Q: The target is a response regulatory domain-containing protein from Candidatus Portnoybacteria, possibly a single domain of it: MIKILFVEDEPNHIEIYRTKLMQEGFDFVAAKTGEEAIPMIKVEKPDLILLDILLPGEKNGIDVLIKLKEDSTTKNIPIIVFTNFDEKEFREQASDLGANDFVLKSNVTPGQMVKKIREALGQKAEK

The binder is a nanobody, numbered sequentially rather than by an antibody scheme, and starts as: QVQLVESGGGLVQAGGSLRLSCTASGRTFNILDTAWFRQAPGKEREFLATVFSPGDRKYYMDSVKGRFTISRDKGKNTVYLQMDSLKPEDTAVYYCTASVGSPLLRRYWGQGTQVTVSS

The two are predicted to dock like this:
């Protein structure tokens, strides 16, 4: 079963995507802080990560992205930055760091997000 | 380009309450969150709570949930930490932080304010 890890602290948003992704046949886990996310990714070994930029704690989503792309055990996991933080420079930074996509939460329904997840998973074998 | 000043620290007896204030100045319109951390002597810095902008979404660590309340004064660039039912183990330097976006996401720190809880 394909496992999605969502780095997100807002409980209602976690529940919306947990429900939708499980209905679509995915396994689902959530991490609520950047500090929690790194060790959880190593234990859970997700097939794809949804990553918010604004996270509680000291580490933001860019810090998490950098850490994951530096580590040979996690650098090949597809990462979609999934956030309400809409700054062009962060989109470019996320892309330069190796994020597979940058998606604004306000721009997609849960169903549209599933399509983007499947697109990123389909591209994994080519990279 | 953002400066943060904490105030409201001091000496309080166990079971008491204190309200810390964090006032931001400079380019404050790009603040994306304000958070409280603390550091006790000989210990690592501990994250406590965050309030996000806009919309005032809040996050609390389990260690302070129910005792501490983070809030924002909409007109004054001030964030508060209300600390109730204080214990001697809450003794620490309390730091205010803010994340600021534009052009890059950067975290700014205040100088800290001492809270001492006597038994």
């Amino acid at each position: 079963m394909i496992k999605i890890l969502f780095v997100e602290d807002e409980p209602n948003h976690i529940e919306i995507y947990r429900t939708k992704l499980m209905q679509e046949g995915f396994d689902f886990v959530a991490a609520k802080t950047g500090e929690e996310a790194i060790p959880m990714i190593k234990v859970e070994k997700p097939d794809l990560i949804l990553l918010d930029i604004l996270l509680p704690g000291e580490k933001n989503g860019i810090d998490v992205l950098i850490k994951l792309k530096e580590d040979s055990t996690t650098k090949n996991i597809p990462i979609i930055v999934f956030t309400n933080f809409d700054e062009k420079e962060f989109r470019e930074q996320a892309s330069d760091l190796g994020a597979n996509d940058f998606v604004l939460k306000s721009n997609v329904t849960p169903g549209q997000m599933v399509k983007k997840i499947r697109e990123a998973l389909g591209q994994k074998a080519e990279k | 380009q953002v400066q943060l000043v904490e105030s409201g620290g001091g000496l309080v007896q166990a079971g008491g309450s204190l309200r810390l204030s964090c006032t931001a100045s400079g380019r404050t319109f790009n603040i994306l969150d304000t958070a409280w951390f603390r550091q006790a002597p000989g210990k690592e810095r501990e994250f406590l709570a965050t309030v996000f902008s806009p919309g005032d979404r809040k996050y609390y660590m389990d260690s302070v949930k129910g005792r501490f309340t983070i809030s924002r004064d909409k007109g004054k660039n001030t964030v508060y930490l209300q600390m109730d039912s204080l214990k001697p183990e809450d003794t620490a330097v309390y730091y205010c932080t803010a994340s600021v976006g534009s052009p890059l996401l950067r975290r700014y720190w205040g100088q800290g304010t001492q809270v001492t809880v006597s038994s």

Where do they meet?

A: All structures and binding effects here are predictions, not measurements. The nanobody covers the target's Leu54 to Asn60 loop, flanked by Asp9, Glu10, Lys32, Thr33, Phe85 and the helical Phe90. All three CDRs take part, as does the framework, where Phe37, Phe47 and Trp109 lie against that loop and Arg45 forms a salt bridge with target Glu58.

Q: In CDR2, Arg57 forms a salt bridge with target Asp9 and touches Glu10. In CDR3, Arg107 hydrogen-bonds to the backbone of target Gly57. What does Arg57→Phe/Arg107→His do?

A: The variant ranks far lower, with no reliable pose. Losing positive charge beside an acidic surface may be the cause, though the two mutations cannot be separated here.

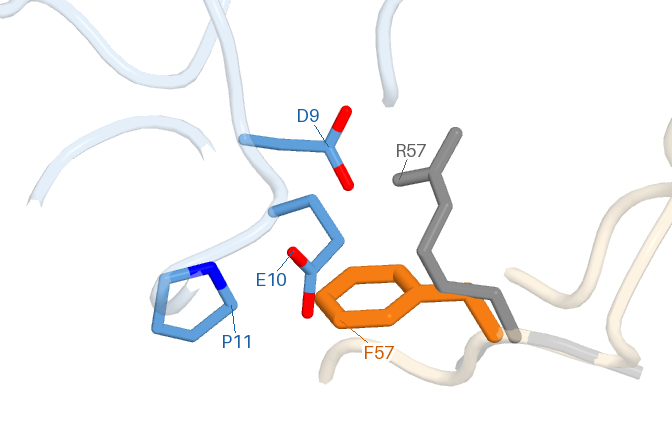
Arg57→Phe overlaid on the parent pose near target Asp9, Glu10 and Pro11, with the old side chain gray, the new one orange and the target blue. In every panel, a dashed line is a polar contact in that particular model; some don't hold up in repeat predictions, and the text doesn't count them.

Q: What about Arg57→Lys alone, keeping a positive charge by target Asp9 and Glu10?

A: It also ranks far worse, and its placement is uncertain. Charge alone seems insufficient; arginine's longer reach and flat guanidinium group may matter.

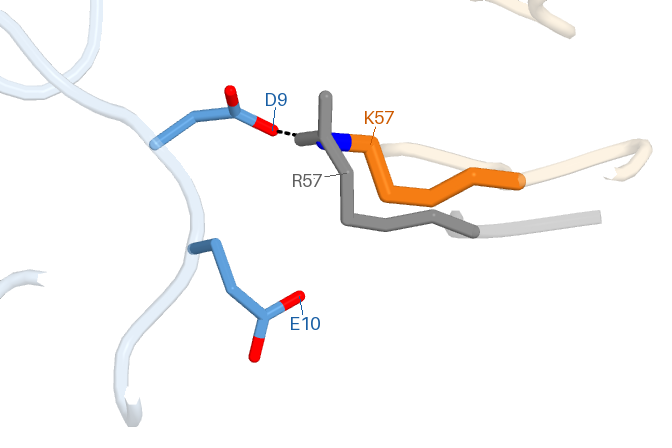
Arg57→Lys beside target Asp9 and Glu10.

Q: Tyr59 in CDR2 rests against target Asp9, Lys32, Thr33 and Pro56. How does Tyr59→Trp fare?

A: It ranks lower. Tryptophan keeps Asp9 and Pro56 but loses Lys32 and Thr33, while the nanobody's Thr50 picks up target Pro56 and its Leu104 picks up Gln93. The larger ring probably fits this patch less well.

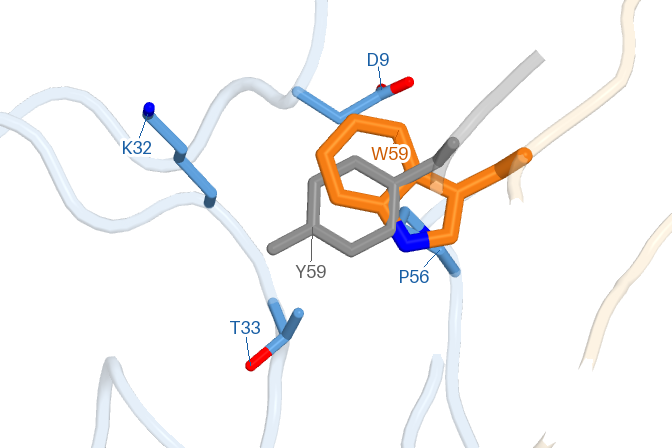
Tyr59→Trp with target Asp9, Lys32, Thr33 and Pro56.

Q: Phe52 in CDR2 contacts target Asp9, Leu55 and Pro56, and Leu105 in CDR3 contacts Leu54, Asn60 and Phe90. And with Phe52→Tyr/Leu105→Tyr?

A: This variant ranks far worse and yields no trustworthy complex. Both mutations add bulk and a hydroxyl to largely nonpolar contacts, and either might disturb them.

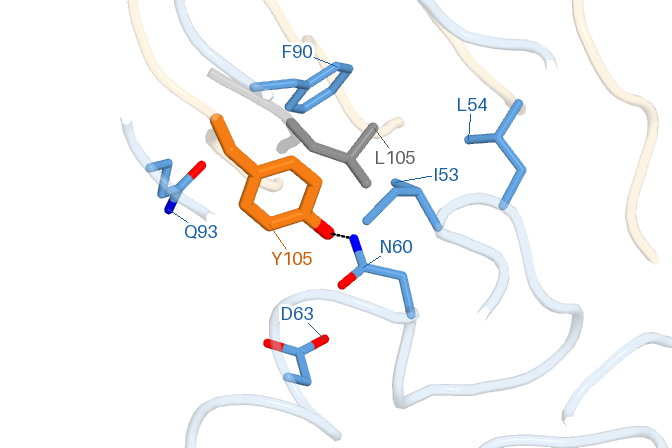
Leu105→Tyr among target Ile53, Leu54, Asn60, Asp63, Phe90 and Gln93.

Q: Leu104 in CDR3 only grazes target Phe90 and Gln93. What about Phe52→Ile/Leu104→Tyr, which also replaces the ring over target Pro56?

A: The pair ranks far lower, without a dependable pose. Isoleucine may miss the flat packing a ring offers proline, but the tyrosine could equally be responsible.

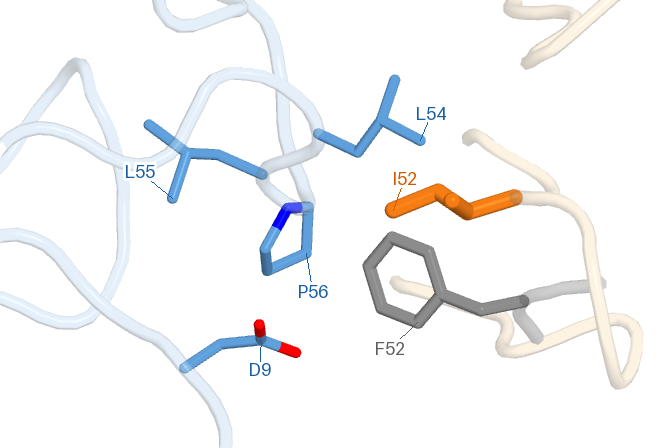
Phe52→Ile near target Asp9, Leu54, Leu55 and Pro56.

Q: Neither Phe29 in CDR1 nor Lys58 in CDR2 touches the target consistently. What comes of Phe29→Gly/Lys58→Pro?

A: The variant ranks higher and becomes the parent sequence. The new residues make no lasting target contact either, although the nanobody's Thr50 now meets target Pro56. Glycine frees a backbone and proline restrains one, so loop shape may be involved, but neither mutation can be credited alone.

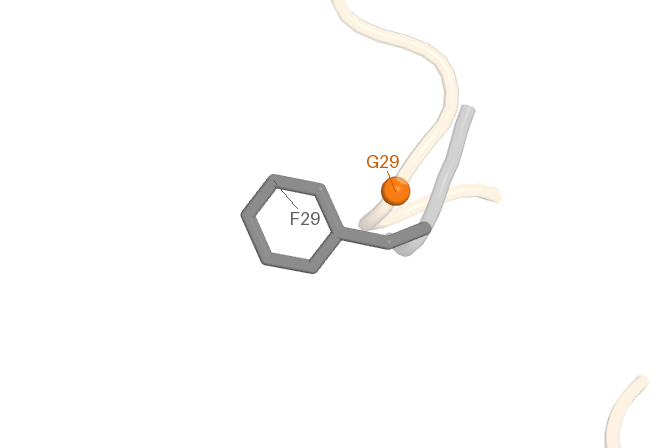
Phe29→Gly, with no target residue close enough to be drawn.

Q: In this parent, Arg57 still pairs with target Asp9, and Leu104 lies against Glu89. How about Arg57→Gln/Leu104→His?

A: It ranks far worse. Gln57 has no stable partner, His104 merely brushes target Phe90 and Gln93, and the nanobody's Tyr59 loses target Lys32. The missing salt bridge is a plausible cause, though the histidine may contribute.

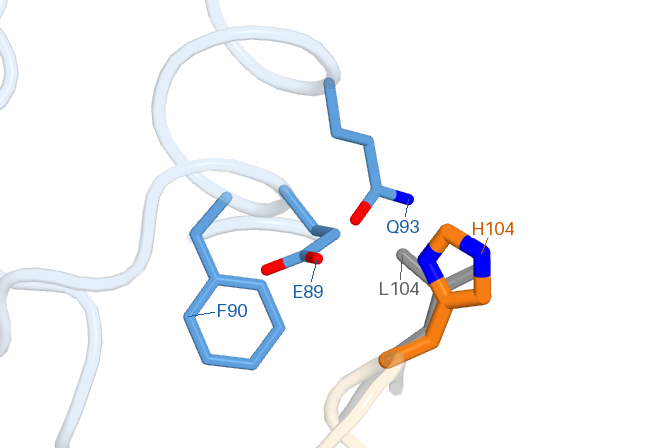
Leu104→His near target Glu89, Phe90 and Gln93.

Q: And Arg57→Lys on this parent, at the same contact with target Asp9 and Glu10?

A: Again it ranks far lower. This time lysine keeps both the Asp9 salt bridge and the Glu10 contact, so the contacts do not explain the drop. Perhaps arginine's ability to share several hydrogen bonds with a carboxylate is what counts.

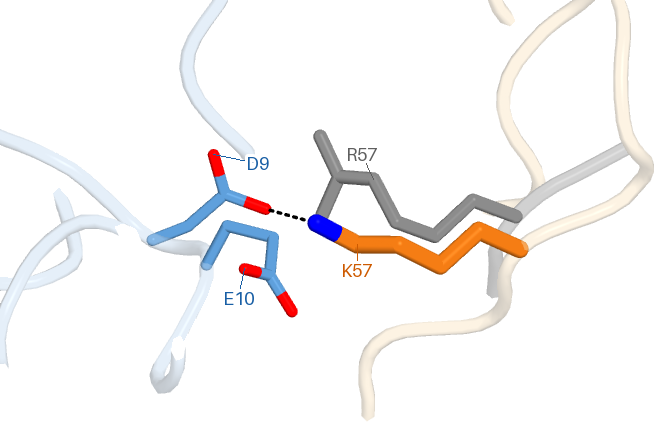
Arg57→Lys with target Asp9 and Glu10.

Q: Arg107 here bonds to the backbone of target Gly57 and leans on Glu58. What does Arg107→His do by itself?

A: That ranks far worse, and no convincing pose emerges. Histidine is shorter and mostly neutral, so it probably cannot reproduce arginine's hold on this loop.

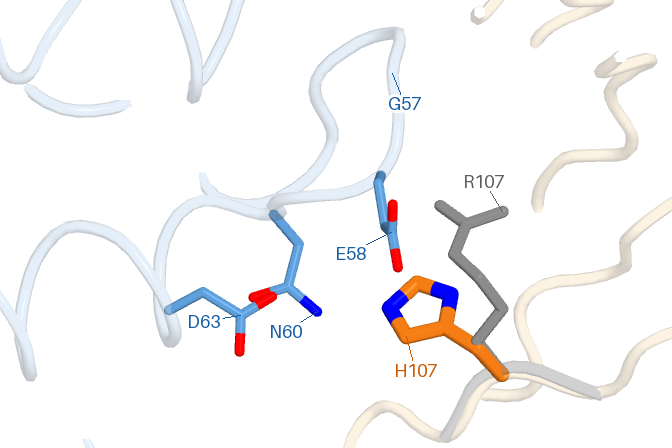
Arg107→His overlaid on the parent pose near target Gly57, Glu58, Asn60 and Asp63.

Q: Leu32 in CDR1 sits against target Leu54 and Phe85, while Gly101 in CDR3 hardly reaches Phe85. What about Leu32→Phe/Gly101→Ile?

A: The variant ranks lower. Phe32 keeps Leu54 but gives up Phe85, which Ile101 now contacts. The nanobody's Leu105 gains target Ile62, and its Phe37 loses Gly57. Two larger side chains may crowd this patch, rearranging the packing without improving it.

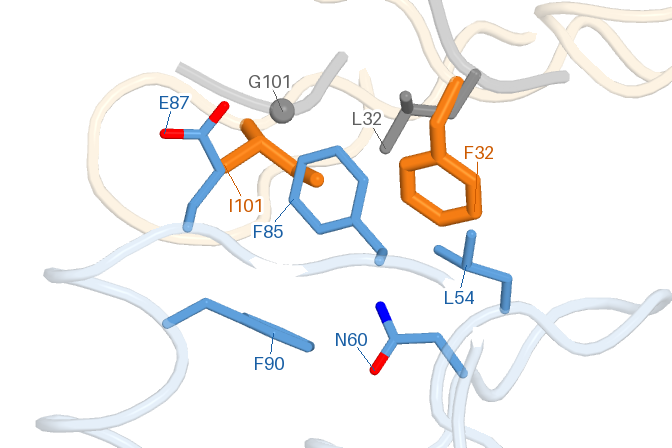
Leu32→Phe/Gly101→Ile among target Leu54, Asn60, Phe85, Glu87 and Phe90.

Q: Ser99 in CDR3 has no regular contact with the target. How does Ser99→Arg do?

A: It ranks better and is carried forward as the parent sequence. Arg99 hydrogen-bonds to the backbone of target Leu55, while the nanobody's Phe37 loses Gly57 and its Phe52 loses Leu55. The long side chain apparently reaches a backbone group that serine cannot, and its charge may suit the acidic surroundings.

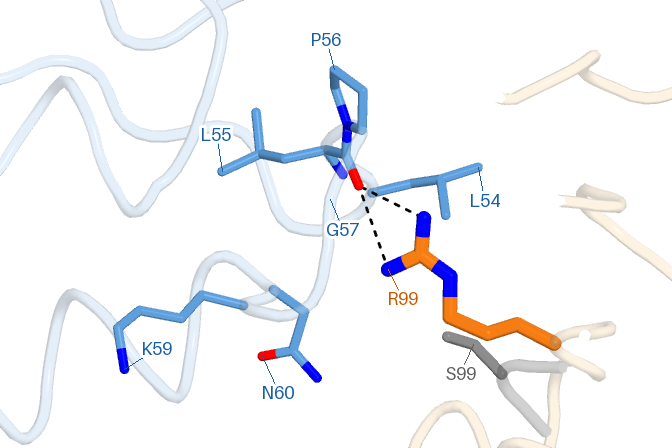
Ser99→Arg beside target Leu54, Leu55, Pro56, Gly57, Lys59 and Asn60.

Q: Ser102 in CDR3 just skims target Glu87 and Glu89, and Arg57 still pairs with Asp9. What happens with Arg57→His/Ser102→Arg?

A: Together they rank far lower. His57 hydrogen-bonds to Asp9 and touches Glu10, and Arg102 forms a salt bridge with Glu87. However, the nanobody's Arg45 loses its bridge to target Glu58, and its Leu104 loses Phe90. The new charge pair seems not to offset the losses, though Arg102's own effect is unknown.

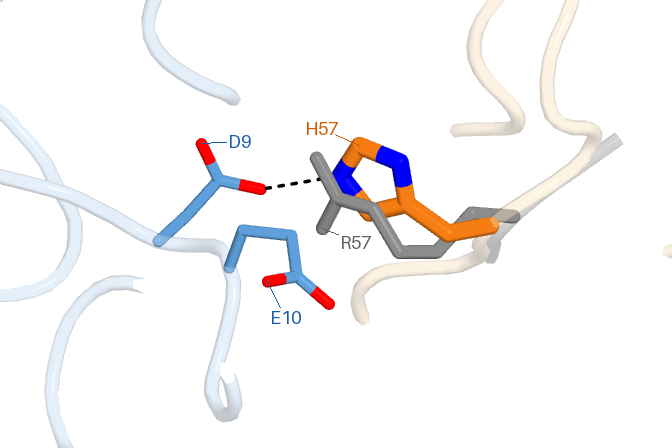
Arg57→His with target Asp9 and Glu10.

Q: With Arg99 in place, Arg107 still bonds to the backbone of target Gly57. How does Arg107→His fare now?

A: Once more it ranks far worse. Histidine touches target Glu58 and bonds to its backbone instead, and the nanobody's Phe52 loses Asp9. A neighboring hydrogen bond appears to be no substitute for arginine's reach and charge.

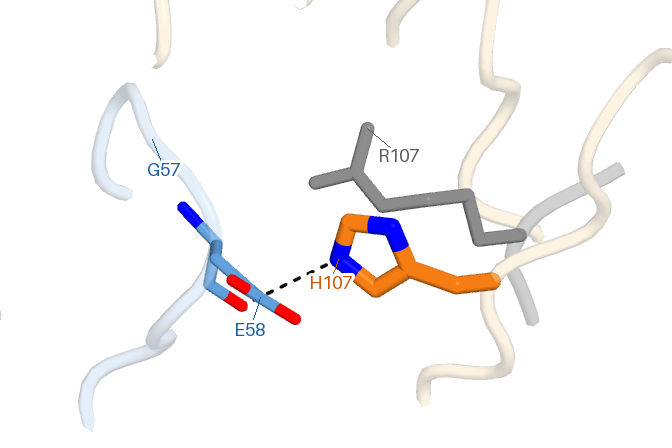
Arg107→His beside target Gly57 and Glu58.

Q: And Arg107→Ser, at that same bond to target Gly57?

A: Serine ranks far lower too, leaving the pose unresolved. Like histidine, it is shorter than arginine and lacks its full charge, which may be the shared problem.

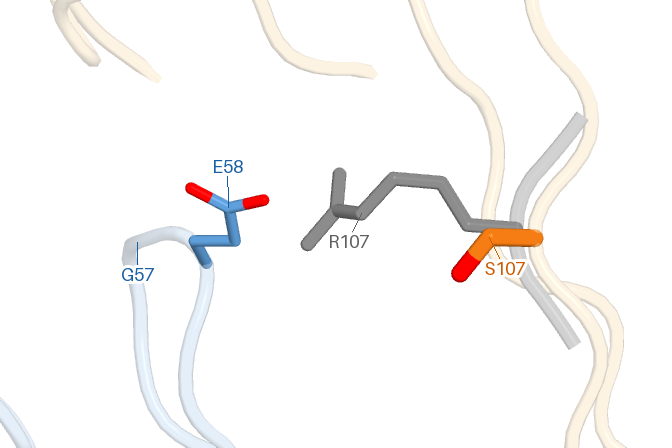
Arg107→Ser overlaid on the parent pose near target Gly57 and Glu58.

Q: Phe52 now contacts target Asp9, Leu54 and Pro56, and Leu105 contacts Leu54, Asn60, Phe85 and Phe90. What about Phe52→His/Leu105→Asn?

A: This variant ranks far worse, with no credible placement. Both mutations put polar groups against mostly greasy surfaces, which is probably costly, but their shares are unclear.

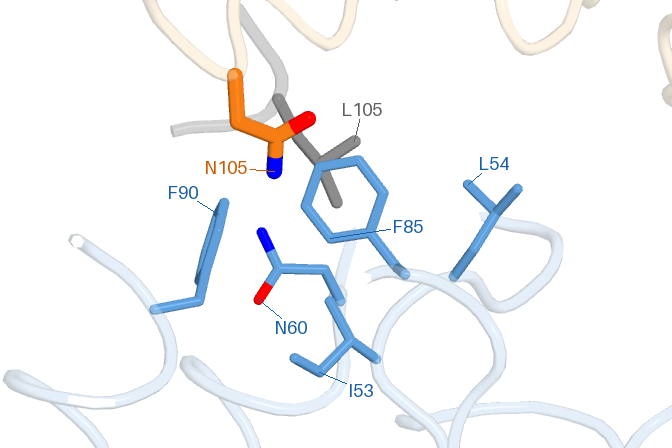
Leu105→Asn overlaid on the parent pose near target Ile53, Leu54, Asn60, Phe85 and Phe90.

Q: Which design comes out best?

A: The one carrying Phe29→Gly/Lys58→Pro/Ser99→Arg. It ranks far higher than the start, and its interface is predicted with confidence: QVQLVESGGGLVQAGGSLRLSCTASGRTGNILDTAWFRQAPGKEREFLATVFSPGDRPYYMDSVKGRFTISRDKGKNTVYLQMDSLKPEDTAVYYCTARVGSPLLRRYWGQGTQVTVSS

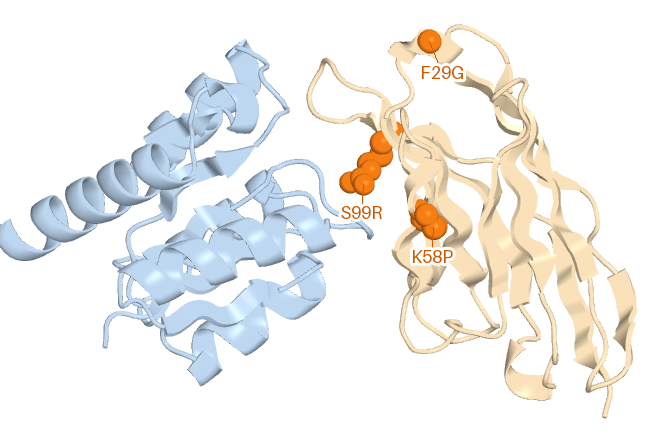
The whole final complex, with the target pale blue, the nanobody pale orange and the side chains that differ from the start as orange spheres.

Q: What does this target want from a binder?

A: The predictions favor arginines at its acidic patch and along its exposed loop backbone: the nanobody's Arg57 against target Asp9, Arg107 against Gly57 and Arg99 against Leu55. Framework Arg45 pairs with target Glu58, though it is never varied.

Around them, the predictions favor keeping the nanobody's Tyr59 and Phe52 over target Pro56, and its Leu32 and Leu105 against target Leu54 and Phe85, with Leu105 and Leu104 also covering Phe90. Of these, only Tyr59 is changed alone, so the case for the others is less direct. Gly29 and Pro58, outside the nanobody's contact surface, are favored as a pair.

They argue against replacing Arg57, even with lysine, shortening Arg107, or enlarging Tyr59 to tryptophan. More tentatively, they disfavor extra bulk or polar side chains at the nonpolar contacts.